# Nanobody substitutions against an HMA domain-containing protein

The target is an HMA domain-containing protein from Magnetovibrionaceae: MISDILVLFSAPQSELDMSRAISRLMEIDTSVLAHRKEGSERLLLVKFSPQTVSPNAILQALRGVGFTVSIAGG

The starting nanobody, numbered sequentially rather than by an antibody scheme: QVQLQESGGGLVQPGGSLRLSCAASGFTFSIEVYRWYRQAPGEEREFVAFIYWPIGLINYADSVKGRFTISRDNGKNTLYLQMNSLKPEDTAVYFCVAHADFSNPSWGQGTQVTVSS

Backbone model:
Amino acid sequence: MISDILVLFSAPQSELDMSRAISRLMEIDTSVLAHRKEGSERLLLVKFSPQTVSPNAILQALRGVGFTVSIAGG
Amino acid sequence: QVQLQESGGGLVQPGGSLRLSCAASGFTFSIEVYRWYRQAPGEEREFVAFIYWPIGLINYADSVKGRFTISRDNGKNTLYLQMNSLKPEDTAVYFCVAHADFSNPSWGQGTQVTVSS
């Protein structure tokens, strides 16, 4: 089973910072795929298996490397 | 419905090199990310590297950074892991993992790498 969340950054992120965020998420679990929502500077679509990783773990992984993030309602 | 077959493992002395290959077949058209993982006896599986080509993103575990290189061929159905400056700590079964959008990851059967003096 695959779920998704939309991660909102508090400020626009550069291409490099967004790539750094994606890299961090791709490392926490094999089920994670993350990519920019339609080229957005603030939104990241994250797909994952809820049986192995939680939305809170996703947020905490990004916060641990310095990003300010929340889950967007869409 | 993606099948992955690793090859290129073997016995090598410390400081040596190996090149692992991962051939993908089946419904490969939507694969976006390949990962390499490894597992030593009695250990949990450990992340090694990934390549996420929609945006050209590559990264490595700290323990292999500078020594290992992930790549794929122009046909996009073969993934490689070039392993240089091998250490006994790199001894493990190496797994190729492929992930398409909205699907669970597919795992290969693994190829053994043994680094011993």

Nothing here was tested at the bench, and all structures and effects on binding are computed predictions.

## Across the three CDRs

The first candidate carries Tyr52Glu and Ile55Val in CDR2, and it underperforms its parent, the starting nanobody, in silico. An aromatic ring gives way to a negative charge, and an aliphatic side chain shortens. Neither design settles reliably on the target, so contacts cannot explain the difference.

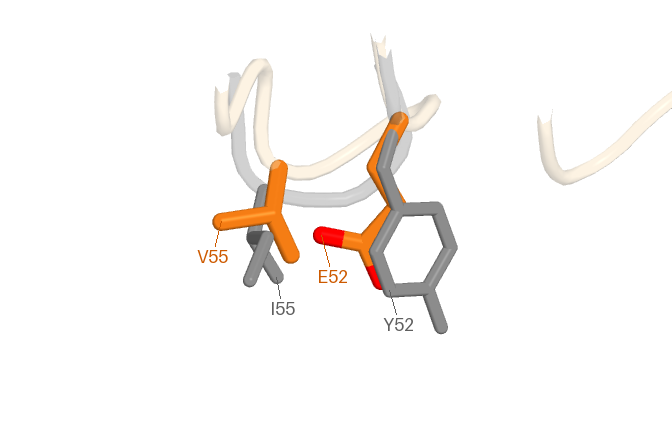
Tyr52Glu and Ile55Val, with the parent laid onto the candidate's pose and no target residue near enough to draw; close-ups show old side chains in gray, new ones in orange and target residues in blue. Throughout, dashed lines are the polar contacts of just the one model drawn; some don't hold up in repeat predictions, and the text doesn't count them.

Combining Val33Trp, Phe50Arg, Phe102Gln and Pro105Ser also gives a candidate that underperforms. It adds bulk to CDR1, replaces two aromatic rings with polar groups and removes a backbone restraint from CDR3. Its placement remains uncertain, and no single substitution can be blamed.

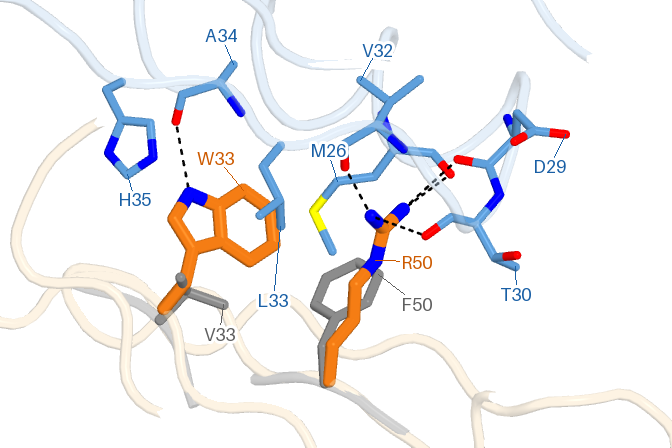
Phe50Arg and Val33Trp near target Met26, Thr30, Val32 and Leu33, with the parent laid onto the candidate's pose.

With Val33Arg, Ile55Phe, Leu57Thr and Ser103Gly, the nanobody underperforms in silico. Charge, size and flexibility change together, again without a dependable binding mode to interpret.

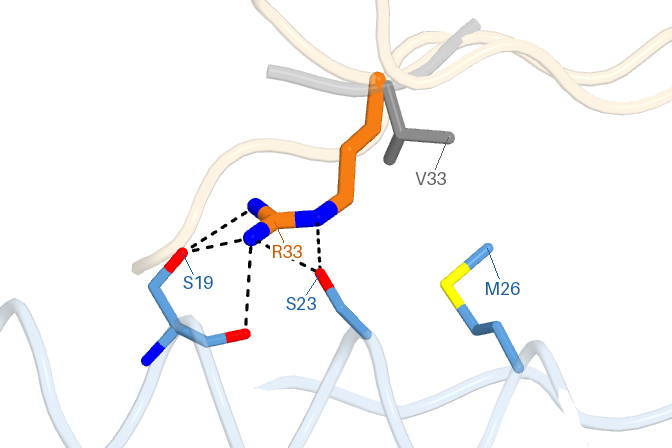
Val33Arg near target Ser19, Ser23 and Met26, with the parent laid onto the candidate's pose.

Phe50Asn and Tyr52Met together underperform the parent. Losing both CDR2 rings may remove useful packing surface, but the complex is too uncertain to show this.

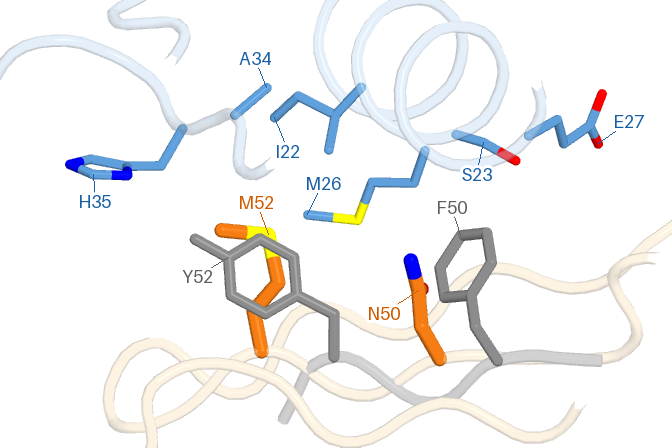
Tyr52Met and Phe50Asn near target Ile22, Ser23, Met26 and Glu27.

## Individual sites in the binding loops

Asn104Leu, in CDR3, performs about level with the parent. Exchanging an amide for a hydrocarbon of similar size leaves the binding mode unresolved.

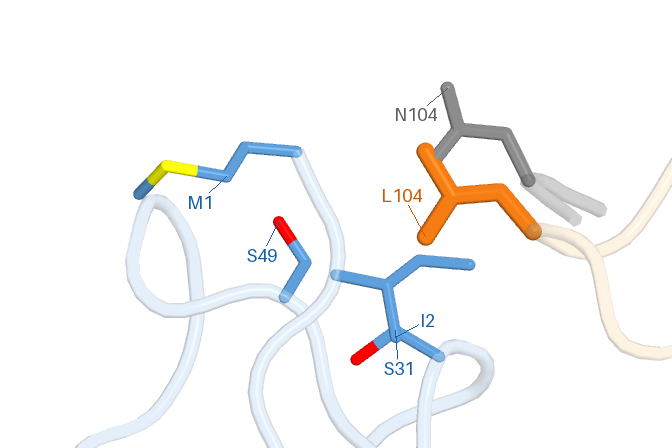
Asn104Leu near target Met1, Ile2, Ser31 and Ser49.

Phe102Asp likewise makes little difference in silico. Position 102 has no well-defined partner with either the ring or the carboxylate, so the tie says little about the chemistry it needs.

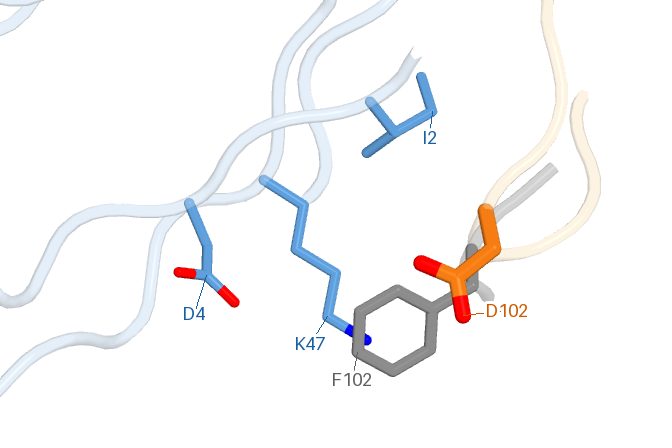
Phe102Asp near target Ile2, Asp4 and Lys47.

The candidate with Arg35Pro underperforms. Proline removes a long hydrogen-bond donor at the end of CDR1 and can disturb a strand's backbone. Either might matter, though there are no trustworthy contacts to check.

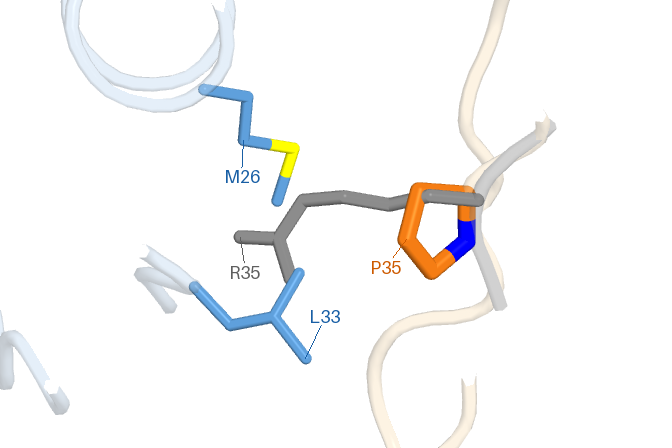
Arg35Pro near target Met26 and Leu33, with the parent laid onto the candidate's pose.

On its own, Ile55Val roughly matches the parent, and its placement is just as uncertain. Since losing this one carbon is tolerated, Tyr52Glu is the likelier cause of the first candidate's decline.

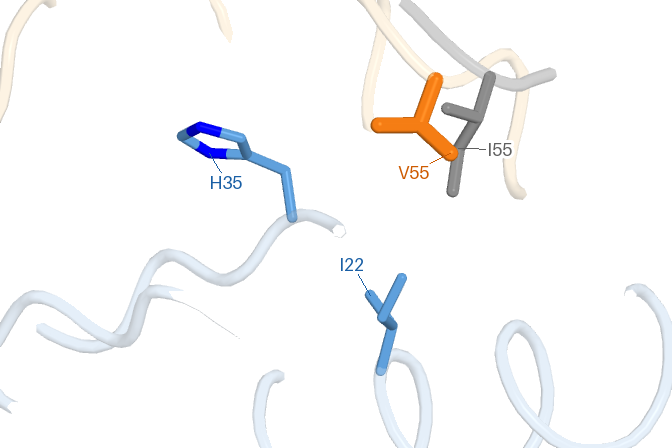
Ile55Val near target Ile22 and His35.

Phe102Trp outperforms the starting nanobody in silico and becomes the parent. Where the phenylalanine design had no settled position, the complex is now well defined, with Trp102 lying against target Ile2, Asp4 and Lys47. The larger indole plausibly covers both the hydrophobic isoleucine and the carbon portions of the charged side chains, helping to anchor CDR3.

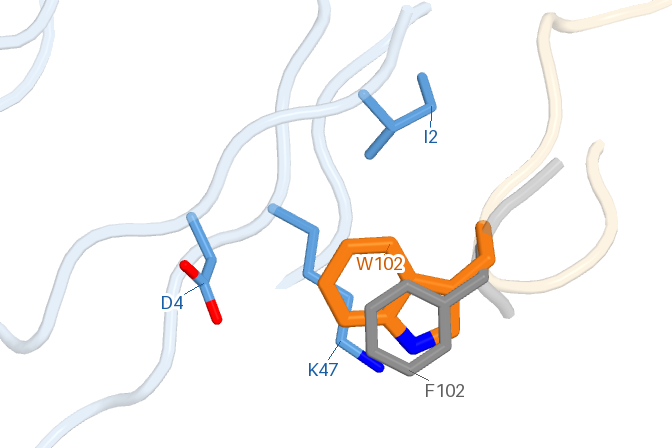
Phe102Trp beside target Ile2, Asp4 and Lys47.

## CDR2 and CDR3 at the target surface

Tyr52Asn underperforms this parent by a wide margin. Tyr52 rests against target Ile22 and Met26 and hydrogen-bonds to the backbone of target Ala34, whereas the asparagine candidate loses its defined placement altogether. Among these neighbours, a small amide apparently cannot stand in for the ring.

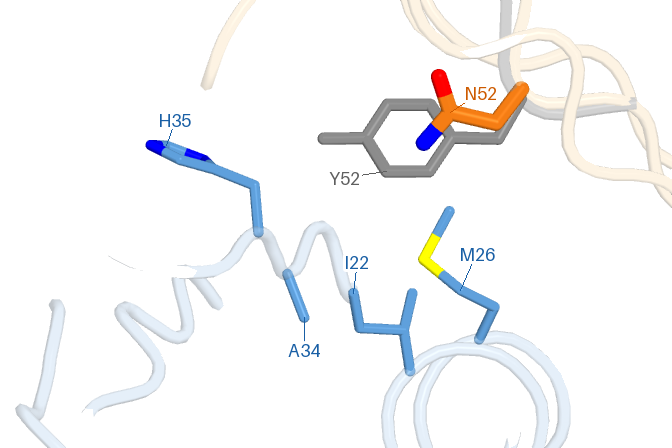
Tyr52Asn near target Ile22, Met26, Ala34 and His35, with the candidate laid onto the parent's pose.

Pro54Ile outperforms the parent and is carried forward. Neither residue touches the target consistently, so direct contacts do not explain the gain. Releasing proline's constraint on the CDR2 backbone is one possible reason.

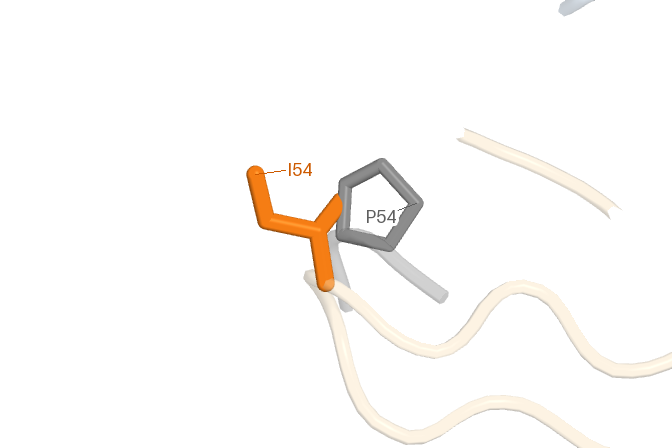
Pro54Ile, with no target residue near enough to draw.

The pair His99Gln and Asn104Leu outperforms in silico, and both join the parent. His99 leans on target Ser31 and Leu33, while Gln99 hydrogen-bonds to the backbone of that serine. Asn104 only grazes target Met1, Ile2 and Ser49, while Leu104 makes a hydrophobic contact with Ile2. Binder Asp101 loses its packing against target Lys47.

Both new side chains seem suited to their partners, but the credit cannot be divided. Asn104Leu was neutral alone, though in a parent that lacked a settled binding mode.

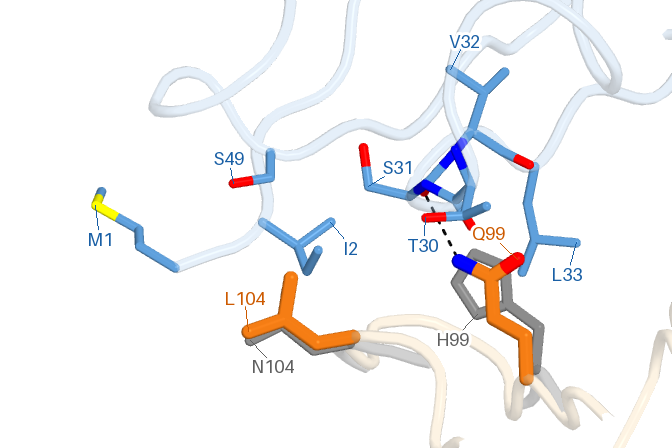
His99Gln and Asn104Leu near target Ile2, Ser31, Leu33 and Ser49.

A candidate bearing Ile55Ala and Trp102Phe underperforms. Ala55 fails to keep the isoleucine's contact with target Ile22. Phe102 still meets target Ile2 and Lys47 but no longer Asp4, and binder Leu104 slips off Ile2. Packing thins in both loops, so either substitution could contribute.

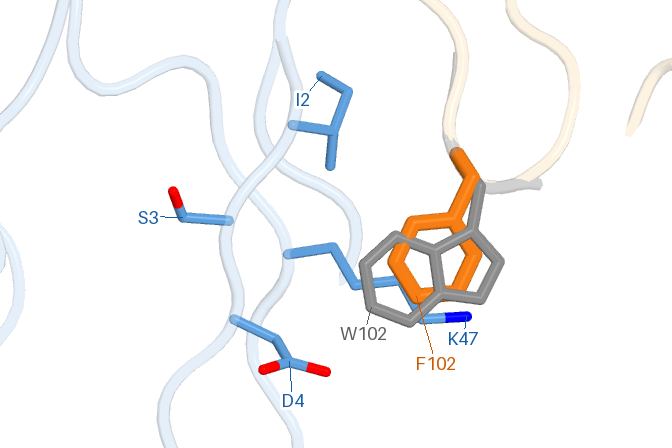
Trp102Phe beside target Ile2, Ser3, Asp4 and Lys47.

Pairing Leu57Met with Trp102Phe underperforms as well. Met57 keeps the leucine's contact with target Ile22 and adds target Ser19, while Phe102 again misses target Asp4. Binder Glu32 gains a hydrogen bond to target His35, binder Asn59 switches its bond from target Glu27 to Ser23, and binder Ile55 leaves Ile22. New contacts evidently need not make a better design. The substitution shared with the previous candidate suggests again that position 102 prefers tryptophan.

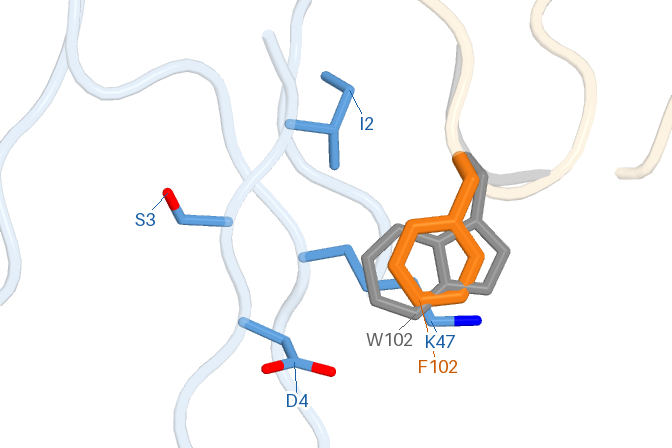
Trp102Phe, here accompanied by Leu57Met, beside target Ile2, Asp4 and Lys47.

## CDR1 and its neighbouring loops

Val33Ala, Tyr52Asn, Trp53Ser and Ile55Ala together outperform the parent by a large margin in silico, and all four are kept. Each shrinks a side chain. Ala33 only brushes target Met26 and Leu33, which the valine pressed against. Tyr52 also lies against those two residues in the parent, whereas Asn52 keeps Met26 and hydrogen-bonds to the backbone of target Ala34. Neither Trp53 nor Ser53 holds a lasting contact.

Ala55 retains the isoleucine's partner, target Ile22, and adds target His35. Binder Ile54 now reaches target Leu33 and His35, and binder Leu57 reaches target Ser19, although binder Asn59 loses its bond to target Glu27.

Less bulk may let CDR2 sit closer to the target's strand. Tyr52Asn and Ile55Ala each appeared in an underperforming candidate, so their value seems to depend on the surrounding residues, and the gain belongs to the set.

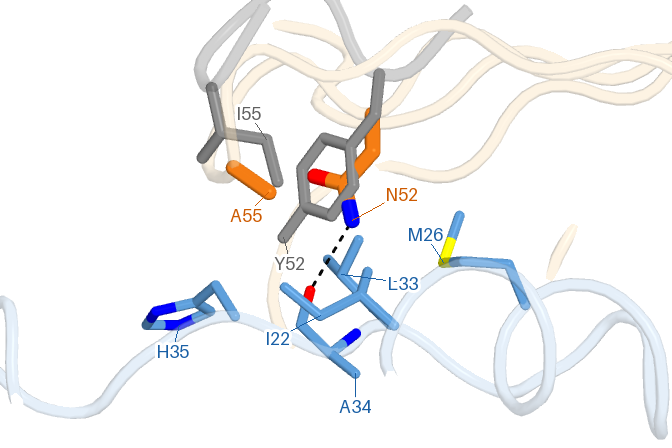
Tyr52Asn and Ile55Ala near target Ile22, Met26, Leu33, Ala34 and His35.

With Arg35His, Ile54Val, Trp102Leu and Ser103Thr, the candidate underperforms severely, and its placement becomes unreliable. In the parent, Arg35 hydrogen-bonds to the backbones of target Met26, Thr30 and Val32 and lies against Thr30. Histidine is probably too short to reproduce that network. Valine offers less surface to target Leu33 and His35, and leucine less to target Ile2, Asp4 and Lys47, while Ser103 only skimmed Ile2. Several supports change at once, so none is isolated as the cause.

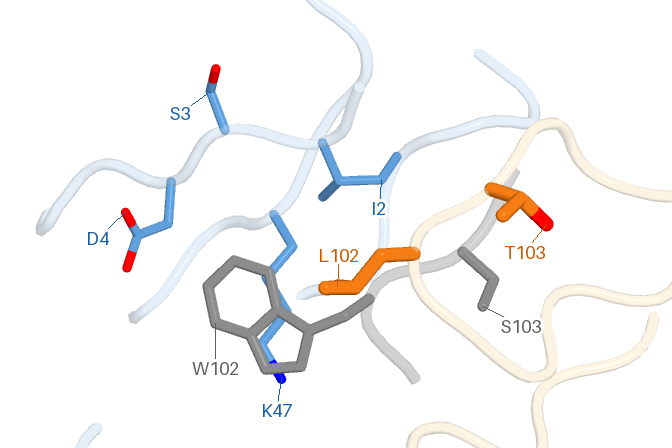
Trp102Leu and Ser103Thr near target Ile2, Asp4 and Lys47, with the candidate laid onto the parent's pose.

The combination of Glu32Asp, Ala55Val, Ser103Leu and Leu104Ser greatly underperforms in silico. Asp32 meets target Leu33 more fully than the glutamate did, but Val55 keeps only target His35, losing Ile22. Leu103, like the serine, hardly reaches target Ile2. Ser104 trades the leucine's firm contact with Ile2 for glancing ones with it and target Met1. Weaker packing on the two target isoleucines is a plausible explanation.

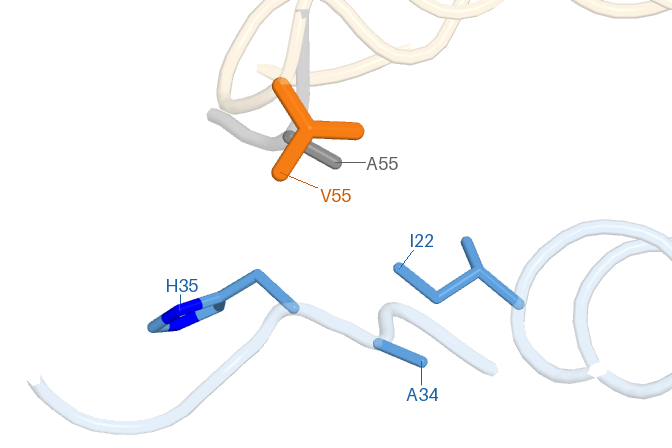
Ala55Val near target Ile22, Ala34 and His35.

## Position 103 in CDR3

Ser103Tyr underperforms the parent. Despite its size, the ring only grazes target Ile2, as the serine does. Elsewhere, binder Glu32 settles against target Leu33 and binder Tyr37 hydrogen-bonds to target Thr30, but binder Ile54 leaves Leu33 and binder Leu104 leaves Ile2. The added bulk may shift the loops without finding a partner of its own.

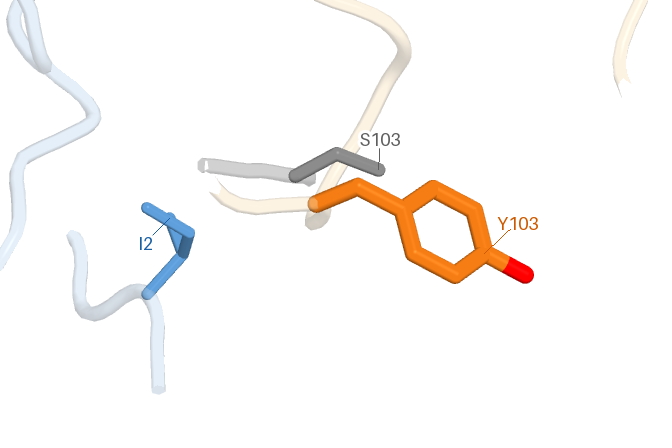
Ser103Tyr near target Ile2.

Ser103Trp, too, underperforms in silico. Its contact with target Ile2 is as marginal as the serine's, and the contacts offer no clear reason for the decline. The indole that suits position 102 brings no benefit one residue along.

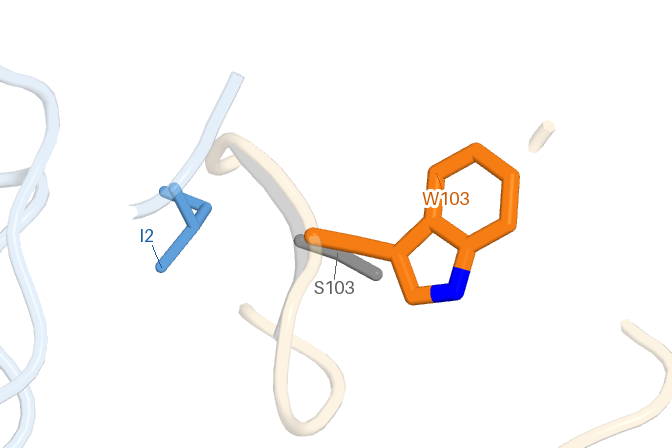
Ser103Trp near target Ile2.

## The interface as a whole

The best design carries Val33Ala, Tyr52Asn, Trp53Ser, Pro54Ile, Ile55Ala, His99Gln, Phe102Trp and Asn104Leu. It far outperforms the starting nanobody in silico, and its interface is predicted with confidence.

Its sequence is: QVQLQESGGGLVQPGGSLRLSCAASGFTFSIEAYRWYRQAPGEEREFVAFINSIAGLINYADSVKGRFTISRDNGKNTLYLQMNSLKPEDTAVYFCVAQADWSLPSWGQGTQVTVSS

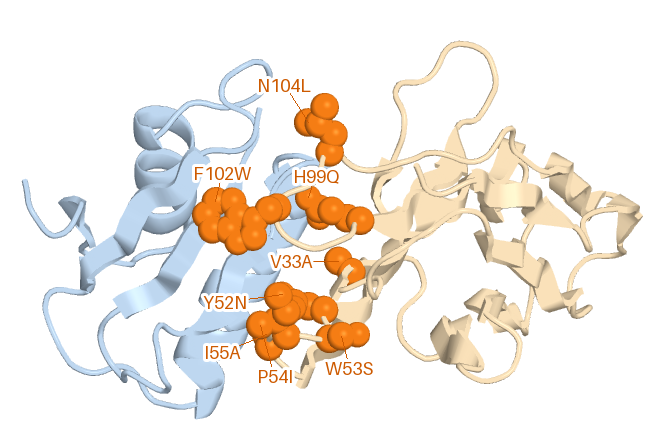
The final complex, with the target in pale blue, the binder in pale orange and side chains that differ from the start as orange spheres.

Around target Ile2, Asp4 and Lys47, the predictions favor a broad aromatic side chain at binder position 102, with tryptophan the best supported by a single substitution. Hydrophobic Leu104 shares Ile2, and acidic Asp101 forms a salt bridge with Lys47 in the final model.

Along the target backbone from Met26 to Ala34, they favor polar side chains able to form hydrogen bonds: binder Arg35 to Met26, Thr30 and Val32, binder Gln99 to Ser31, and binder Asn52 to Ala34. The nanobody's Tyr37, Pro105 and Trp107 gather around target Thr30.

Over the target helix and adjoining strand, they favor hydrophobic packing with limited bulk. Binder Phe47 covers Glu27, Phe50 covers Ser23 and Met26, and Leu57 covers Ser19 and Ile22, while binder Asn59 hydrogen-bonds to Ser23. Binder Ile54 and Ala55 meet Leu33, His35 and Ile22. Small residues at binder positions 33, 52, 53 and 55 are favored as a group.

The predictions argue against shrinking Trp102, placing a large ring at position 103, or trimming Tyr52 while its neighbours stay bulky. Candidates that replace Arg35 or Leu104 also fare worse, although only Arg35Pro tests such a change alone.